A glutamine sits on a helix beside a patch of hydrophobic side chains, offering both a hydrogen-bond donor and an acceptor. It belongs to our target, a 56B-like ribbon-helix-helix domain-containing protein, and the binder facing it is a nanobody.

Target: MTVANNEITEFTVVKGTIPKSLKIQFKVFCVKKNLEMSEVLETLIKQWIQTGATIPQLSSHLVQDELEEIKGYIPKNLKYQFKVLCKQKQVTMRSVLYALITKLMEKDSFRE

Starting nanobody: QVQLVETGGGLVQPGGSLRLSCTASGFSLSNYRNRWVRQAPGKGLEWLSGINKYPGRITYADSVKGRFTISRDNAKNTLYLQMNSLQPDDTAVYFCAAYGAVISEVPLVLEPQVYWGQGTQVTVSS

Predicted structure:
Amino acid sequence: MTVANNEITEFTVVKGTIPKSLKIQFKVFCVKKNLEMSEVLETLIKQWIQTGATIPQLSSHLVQDELEEIKGYIPKNLKYQFKVLCKQKQVTMRSVLYALITKLMEKDSFRE
Amino acid sequence: QVQLVETGGGLVQPGGSLRLSCTASGFSLSNYRNRWVRQAPGKGLEWLSGINKYPGRITYADSVKGRFTISRDNAKNTLYLQMNSLQPDDTAVYFCAAYGAVISEVPLVLEPQVYWGQGTQVTVSS
């Protein structure tokens, strides 16, 4: 029997801090699409890196909301790339994740 | 070219064993959730086993737990299903599948991506 070889992708945690309402919206999105939150987070980070790490502009927010933590697992080398780009752009990984999730949920709303 | 190709099906006697292989090209299996499913004649799809991506947890349906073993060789980009103690009701077309996400920028769309193999026939008969 062939066992998974020793080339194991190492995963690490990436964390975001987002409004409670956005977290609920994001979880609902993941359930509706049959995707794990880690899959979506990894995909957003990869795309952000591939497209030049341009900081998304956020729509204005009218409702203040309690901030909550969100986390996912991503490959260790992807997190390293993400961290380096965030440092170069003088932003935090948390702020980029917040912006990416916000942008995703705004586009999903328009499609409805 | 993205594809999944299953091999290793065939005719086997009850109590016998087979090992199915599923080789991916055009993408890495380790970047996706990997699944084995089957479809018996006249029935719907039945999920059998999977390797989750985060943190690579392996799961089995109760119907095959203890008899079937899923594994993956990342260097060969190949998913395996070792099937032991086969019985006639294991007769089916067996499919591998890879589940993940795809995103585009214009417009911003994030959707599930599922790749399926063509299937391989397993027949358990005397």

Nothing here is measured in a lab: structures and outcomes alike are computed. Numbering runs sequentially along each chain, not by an antibody scheme. Every edit is made to the parent, the best nanobody so far.

Q: In the binder's CDR3 loop, Ala101 rests against target Leu35 and Thr43, while Glu105 hydrogen-bonds to target Gln47 and touches Thr51. Does a variant with A101R and E105D retain, exceed or fall short of the parent's predicted binding?

A: It falls far short, with no reliable pose to inspect. Arginine may be too bulky for alanine's place, though the edits cannot be separated.

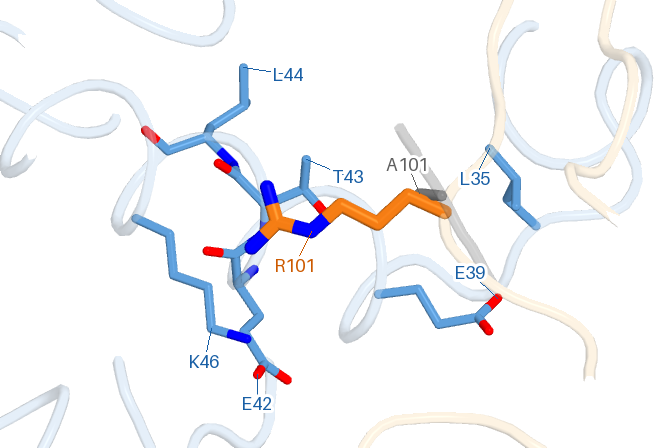
A101R laid onto the parent's pose, with the old side chain gray, the new one orange and target residues, including Leu35 and Thr43, blue. Here and below, any dashes link polar atoms that lie close in one sampled model; some don't hold up in repeat predictions, and the text doesn't count them.

Q: Binder Ser104 grazes target Gln47, Glu105 bonds to it, and Leu108 lies against target Lys103, Leu104 and Lys107. How would S104N, E105P and L108F change engagement?

A: Predicted engagement is about unchanged, and the parent stays. Phe108 keeps leucine's partners, while Asn104 and Pro105 make no lasting contact, suggesting that Glu105's bond is dispensable.

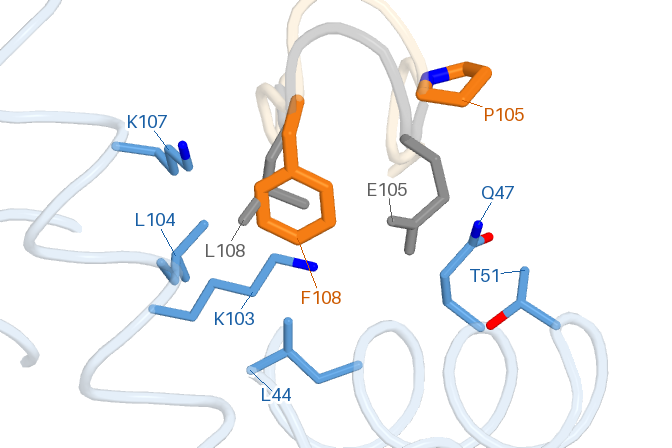
L108F and E105P, with target Gln47, Thr51, Lys103, Leu104 and Lys107.

Q: CDR1's Arg33 forms a salt bridge with target Glu39 and bonds to the target backbone at Asn34. CDR3's Val109 brushes target Arg111. Are R33K and V109Y likely to gain or lose affinity?

A: A large loss is predicted, and no dependable pose emerges. Lysine keeps the charge but may miss arginine's hydrogen-bond geometry, or tyrosine may fit poorly.

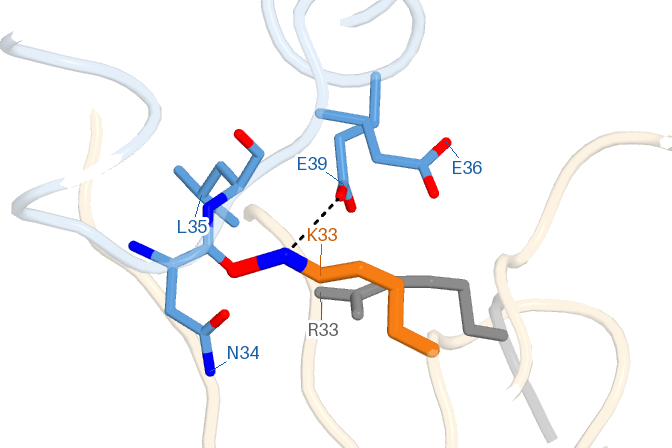
R33K, with target Asn34 and Glu39.

Q: CDR2's Tyr54 nestles among target Phe11, Ser38, Glu39 and Tyr73 and bonds to Glu42. Binder Glu105 holds target Gln47. How do Y54R and E105D alter the interaction?

A: The modelled interaction is diminished and the pose uncertain. Despite the nearby acids, arginine probably replaces the ring's packing poorly, though E105D may contribute.

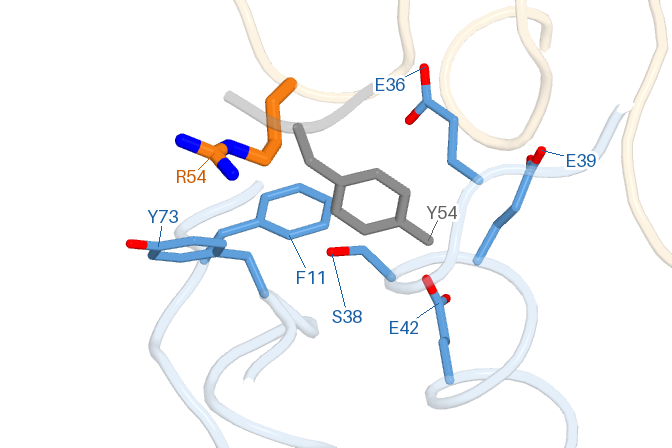
Y54R, with target Phe11, Glu42 and Tyr73.

Q: In CDR3, Gly100 skims target Leu35 and Glu39, Pro107 has no regular partner, and Glu111 pairs with target Lys33. How do G100T, P107T and E111T compare with the parent?

A: Predicted binding falls short, without a trustworthy pose. Removing the charge opposite target Lys33 is one plausible cause.

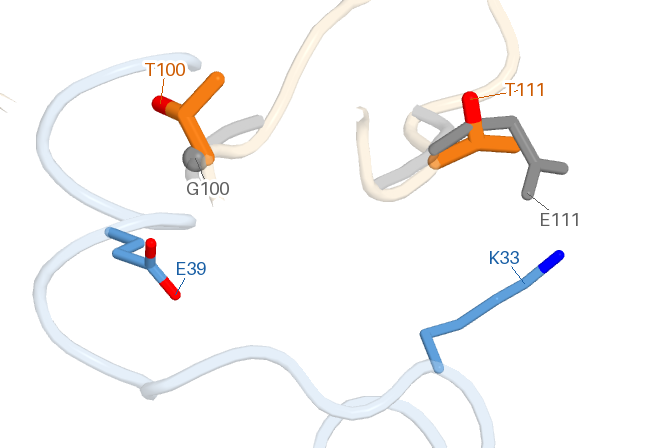
E111T and G100T, with target Lys33 and Glu39.

Q: Binder Asn52, in CDR2, lightly touches target Glu36, as Gly100 does target Leu35 and Glu39, and Val109 target Arg111. How would N52S, G100T and V109S change engagement?

A: Computed engagement stays about level, so the edits are dropped. Ser52 gains a hydrogen bond to target Glu36, while framework Asn74 loses one to target Glu7. Such gains and losses may cancel.

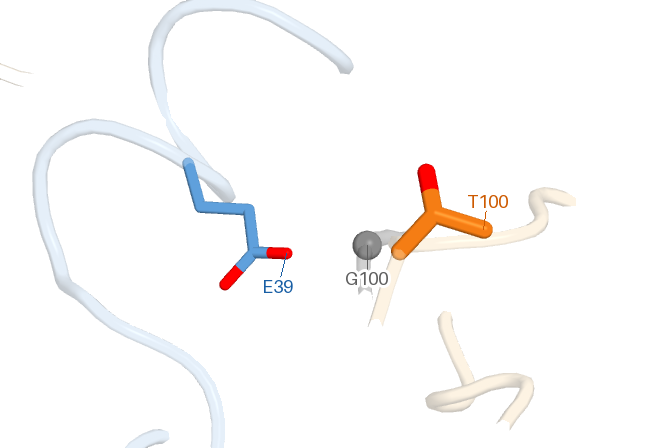
G100T, with target Glu39.

Q: CDR1's Ser28 has no steady contact. Binder Leu108 meets target Lys103, Leu104 and Lys107, and binder Leu110 sits among target Phe29, Val40, Thr43, Leu44 and Leu104. Should S28T, L108F and L110I raise or lower affinity?

A: A large gain is predicted, and this becomes the parent. Phe108 now also reaches target Leu44 and Leu100, Ile110 gives up target Phe29, and Thr28 stays unengaged. The binder backbone at Phe108 and Val109 bonds to target Gln47, as binder Ile103 leaves target Thr43 and Gln47.

L108F brought no gain alongside other edits earlier, so perhaps the ring and the branched isoleucine together reseat the loop.

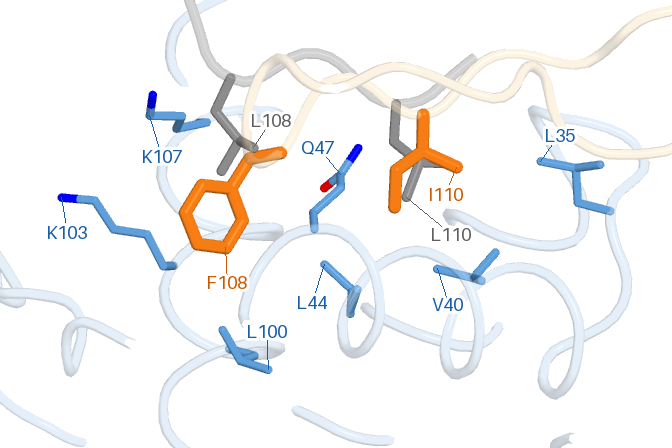
L110I and L108F, with target Val40, Leu44, Gln47 and Leu100.

Q: CDR2's Pro55 lacks a stable contact, and binder Glu105 now only grazes target Thr51. How do P55L and E105P alter the interaction?

A: The predicted interaction is enhanced, and both edits carry forward. Leu55 leans on target Tyr73, neighbouring Tyr54 adds bonds to the target backbone at Ser38 and Glu39, and Pro105 brushes target Gln50 and Thr51. Leucine may improve packing while proline stiffens CDR3, but neither is tested alone.

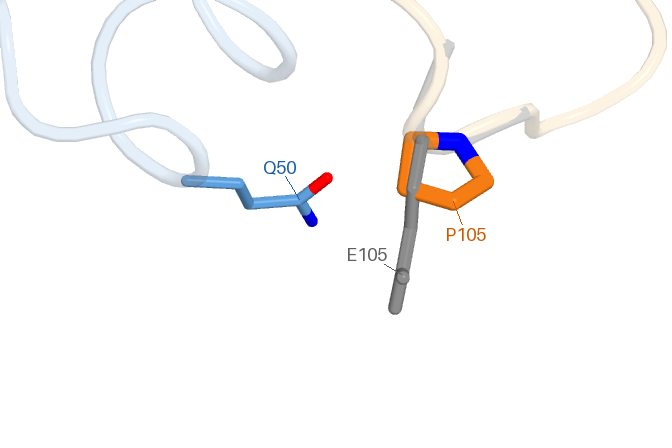
E105P, with target Gln50.

Q: Binder Pro107 now rests on target Thr51, and Val109's backbone bonds to target Gln47. Do P107T and V109R match, beat or trail the parent?

A: Predicted binding trails far behind. Thr107 loses contact, and the binder backbone at Ser104 and Val106 releases target Gln47. Arg109 bonds to target Lys107's backbone but lies against target Arg111. Charge repulsion and a looser loop could both hurt.

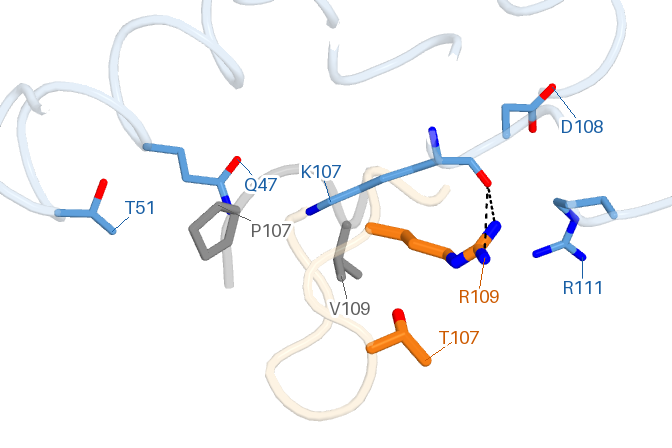
V109R and P107T, with target Gln47, Thr51, Lys107 and Arg111.

Q: Binder Gly100 skims target Leu35 and Glu39, Pro107 meets target Thr51, and CDR3's Gln113 has no consistent partner. How would G100S, P107T and Q113L change engagement?

A: Modelled engagement weakens sharply. Ser100 and Leu113 add no contacts, and Thr107 merely grazes target Lys107. Binder Ser104, Val106 and Phe108 lose their backbone bonds to target Gln47, suggesting that proline's ring helps shape this stretch.

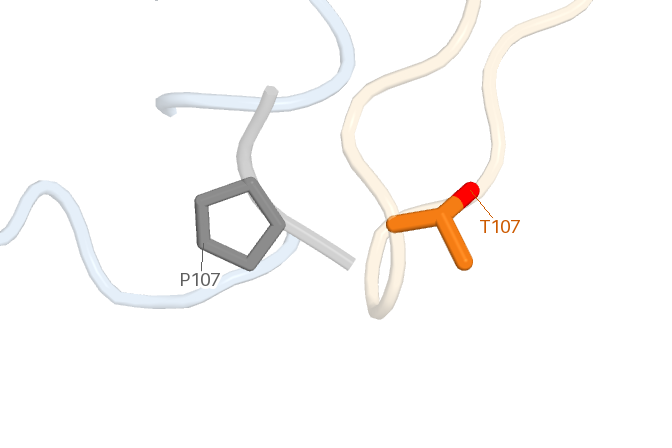
P107T, with the parent laid onto the new pose.

Q: Binder Leu55 touches target Tyr73, Val102 brushes target Thr43, and Ile110 covers target Val40, Thr43, Leu44 and Leu104. Are L55F, V102S and I110V likely to gain or lose affinity?

A: Likely neither: predicted affinity holds, and the parent stays. Phe55 adds target Phe11, Val110 adds target Phe29, and Ser102 still brushes target Thr43. Binder positions 55 and 110 seem to tolerate hydrophobic side chains of different sizes.

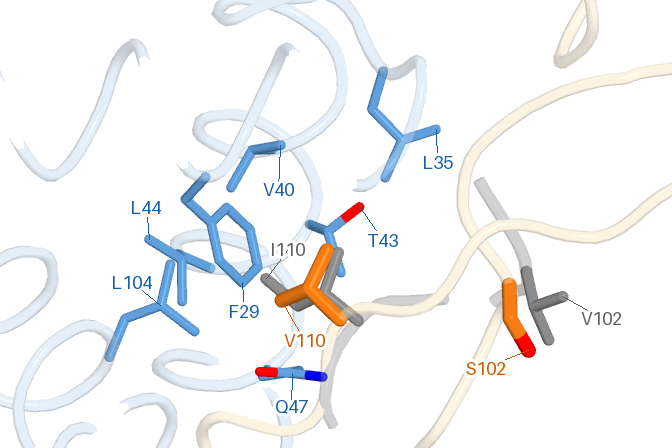
I110V and V102S, with target Phe29, Val40, Thr43 and Leu104.

Q: Binder Ser104 offers its backbone to target Gln47, Gly100 grazes target Leu35 and Glu39, and Pro107 touches target Thr51. How do G100S, S104D and P107T alter the interaction?

A: The computed interaction is diminished, and the pose shifts. Ser100 keeps glycine's light contacts, Asp104 disengages, and Thr107 skims target Lys107. The same backbone bonds to target Gln47 disappear, again suggesting a reshaped loop.

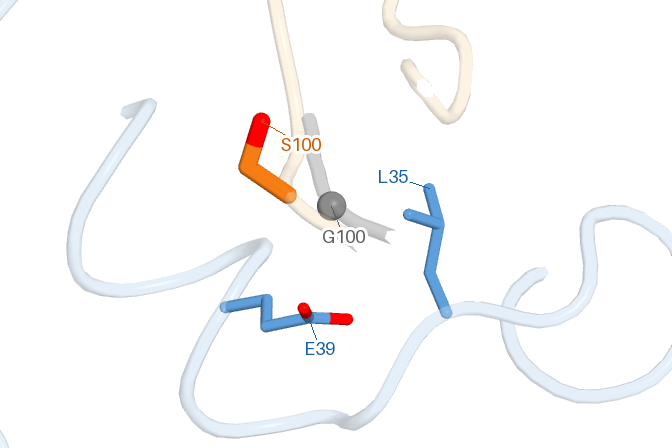
G100S, with target Leu35 and Glu39.

Q: Binder Pro107 sits on target Thr51, and Glu111 forms a salt bridge with target Lys33. Do P107T and E111D retain, exceed or fall short of the parent's predicted binding?

A: They fall short. Asp111 pairs with both target Lys33 and Arg111, but Thr107 leaves target Thr51 and those Gln47 bonds break again. The added salt bridge apparently cannot compensate.

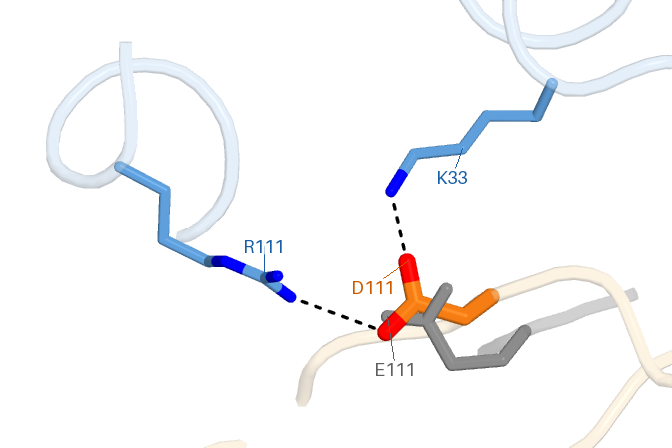
E111D, with target Lys33 and Arg111.

Q: Binder Asn52 brushes target Glu36, Gly100 skims target Leu35 and Glu39, and Pro107 meets target Thr51. How would N52S, G100T and P107T change engagement?

A: Predicted engagement weakens. Ser52 and Thr100 keep the same faint contacts, while Thr107 drifts toward target Lys107 and backbone bonds to target Gln47 vanish. N52S and G100T were tolerated in an earlier background, making P107T the likelier cause.

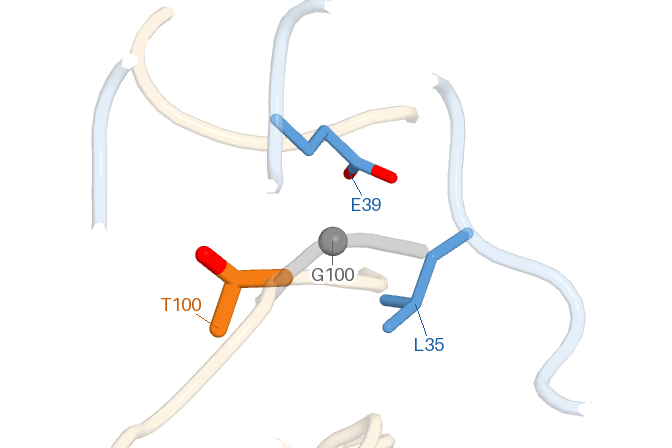
G100T, with target Leu35 and Glu39.

Q: Binder Gly100 lies lightly against target Leu35 and Glu39, and Val106's backbone bonds to target Gln47. Should G100T and V106A raise or lower affinity?

A: A large loss is expected. Thr100 keeps the light contacts, but Ala106 disengages, binder Ser104 releases target Gln47, and binder Pro107 leaves target Thr51. Valine's branching may brace the loop, or this parent may need glycine at 100.

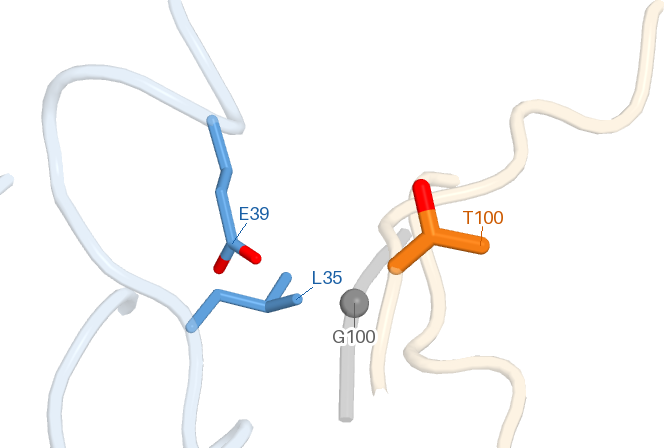
G100T, with target Leu35 and Glu39.

Q: CDR1's Asn31 grazes target Thr9, and binder Pro107 rests on target Thr51. How do N31D and P107T alter the interaction?

A: The predicted interaction is greatly diminished. Asp31 has no lasting contact, Thr107 only brushes target Lys107, and backbone bonds to target Gln47 are lost again. Losing proline probably matters, though the contacts do not explain why this drop is so large.

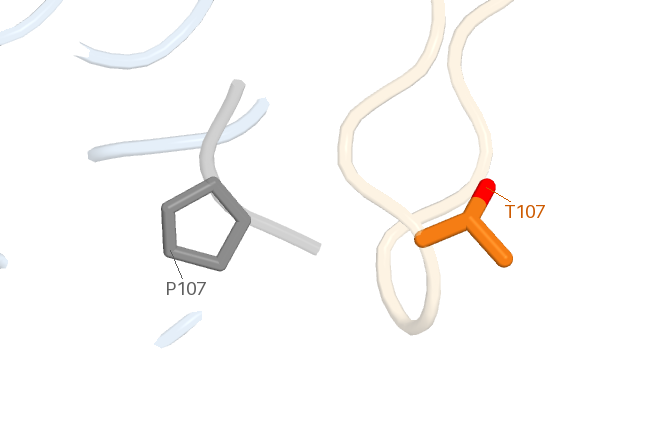
P107T, with the parent overlaid on the variant's pose.

The best design carries S28T, P55L, E105P, L108F and L110I. It is predicted to bind far better than the start, with moderate confidence in its interface.

Final nanobody: QVQLVETGGGLVQPGGSLRLSCTASGFTLSNYRNRWVRQAPGKGLEWLSGINKYLGRITYADSVKGRFTISRDNAKNTLYLQMNSLQPDDTAVYFCAAYGAVISPVPFVIEPQVYWGQGTQVTVSS

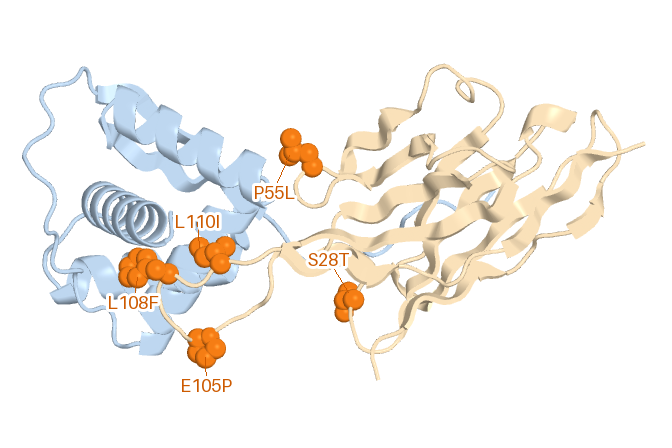
The final complex, with the target pale blue, the binder pale orange and side chains that differ from the start as orange spheres.

The predictions favor a CDR3 that presents its backbone to target Gln47 at binder positions 104, 106, 108 and 109. Branched Val106 and rigid Pro107 appear to support that shape. Beside them, an aromatic ring at 108 and a branched aliphatic side chain at 110 cover the patch around target Leu44 and Leu104.

Elsewhere on the binder, they favor Tyr54 and a hydrophobic residue at 55 against target Phe11 and Tyr73, and small Ala101 against target Leu35. Complementary charges complete the interface: Arg33 for target Glu39, Lys53 for target Glu42, and an acid at 111 for target Lys33.

Because edits come in groups, the cautions are inferences: avoid replacing binder Arg33 or Tyr54, trimming Val106, or placing arginine at 101 or 109. The most consistent caution is P107T, since every variant carrying it is predicted to bind worse than its parent.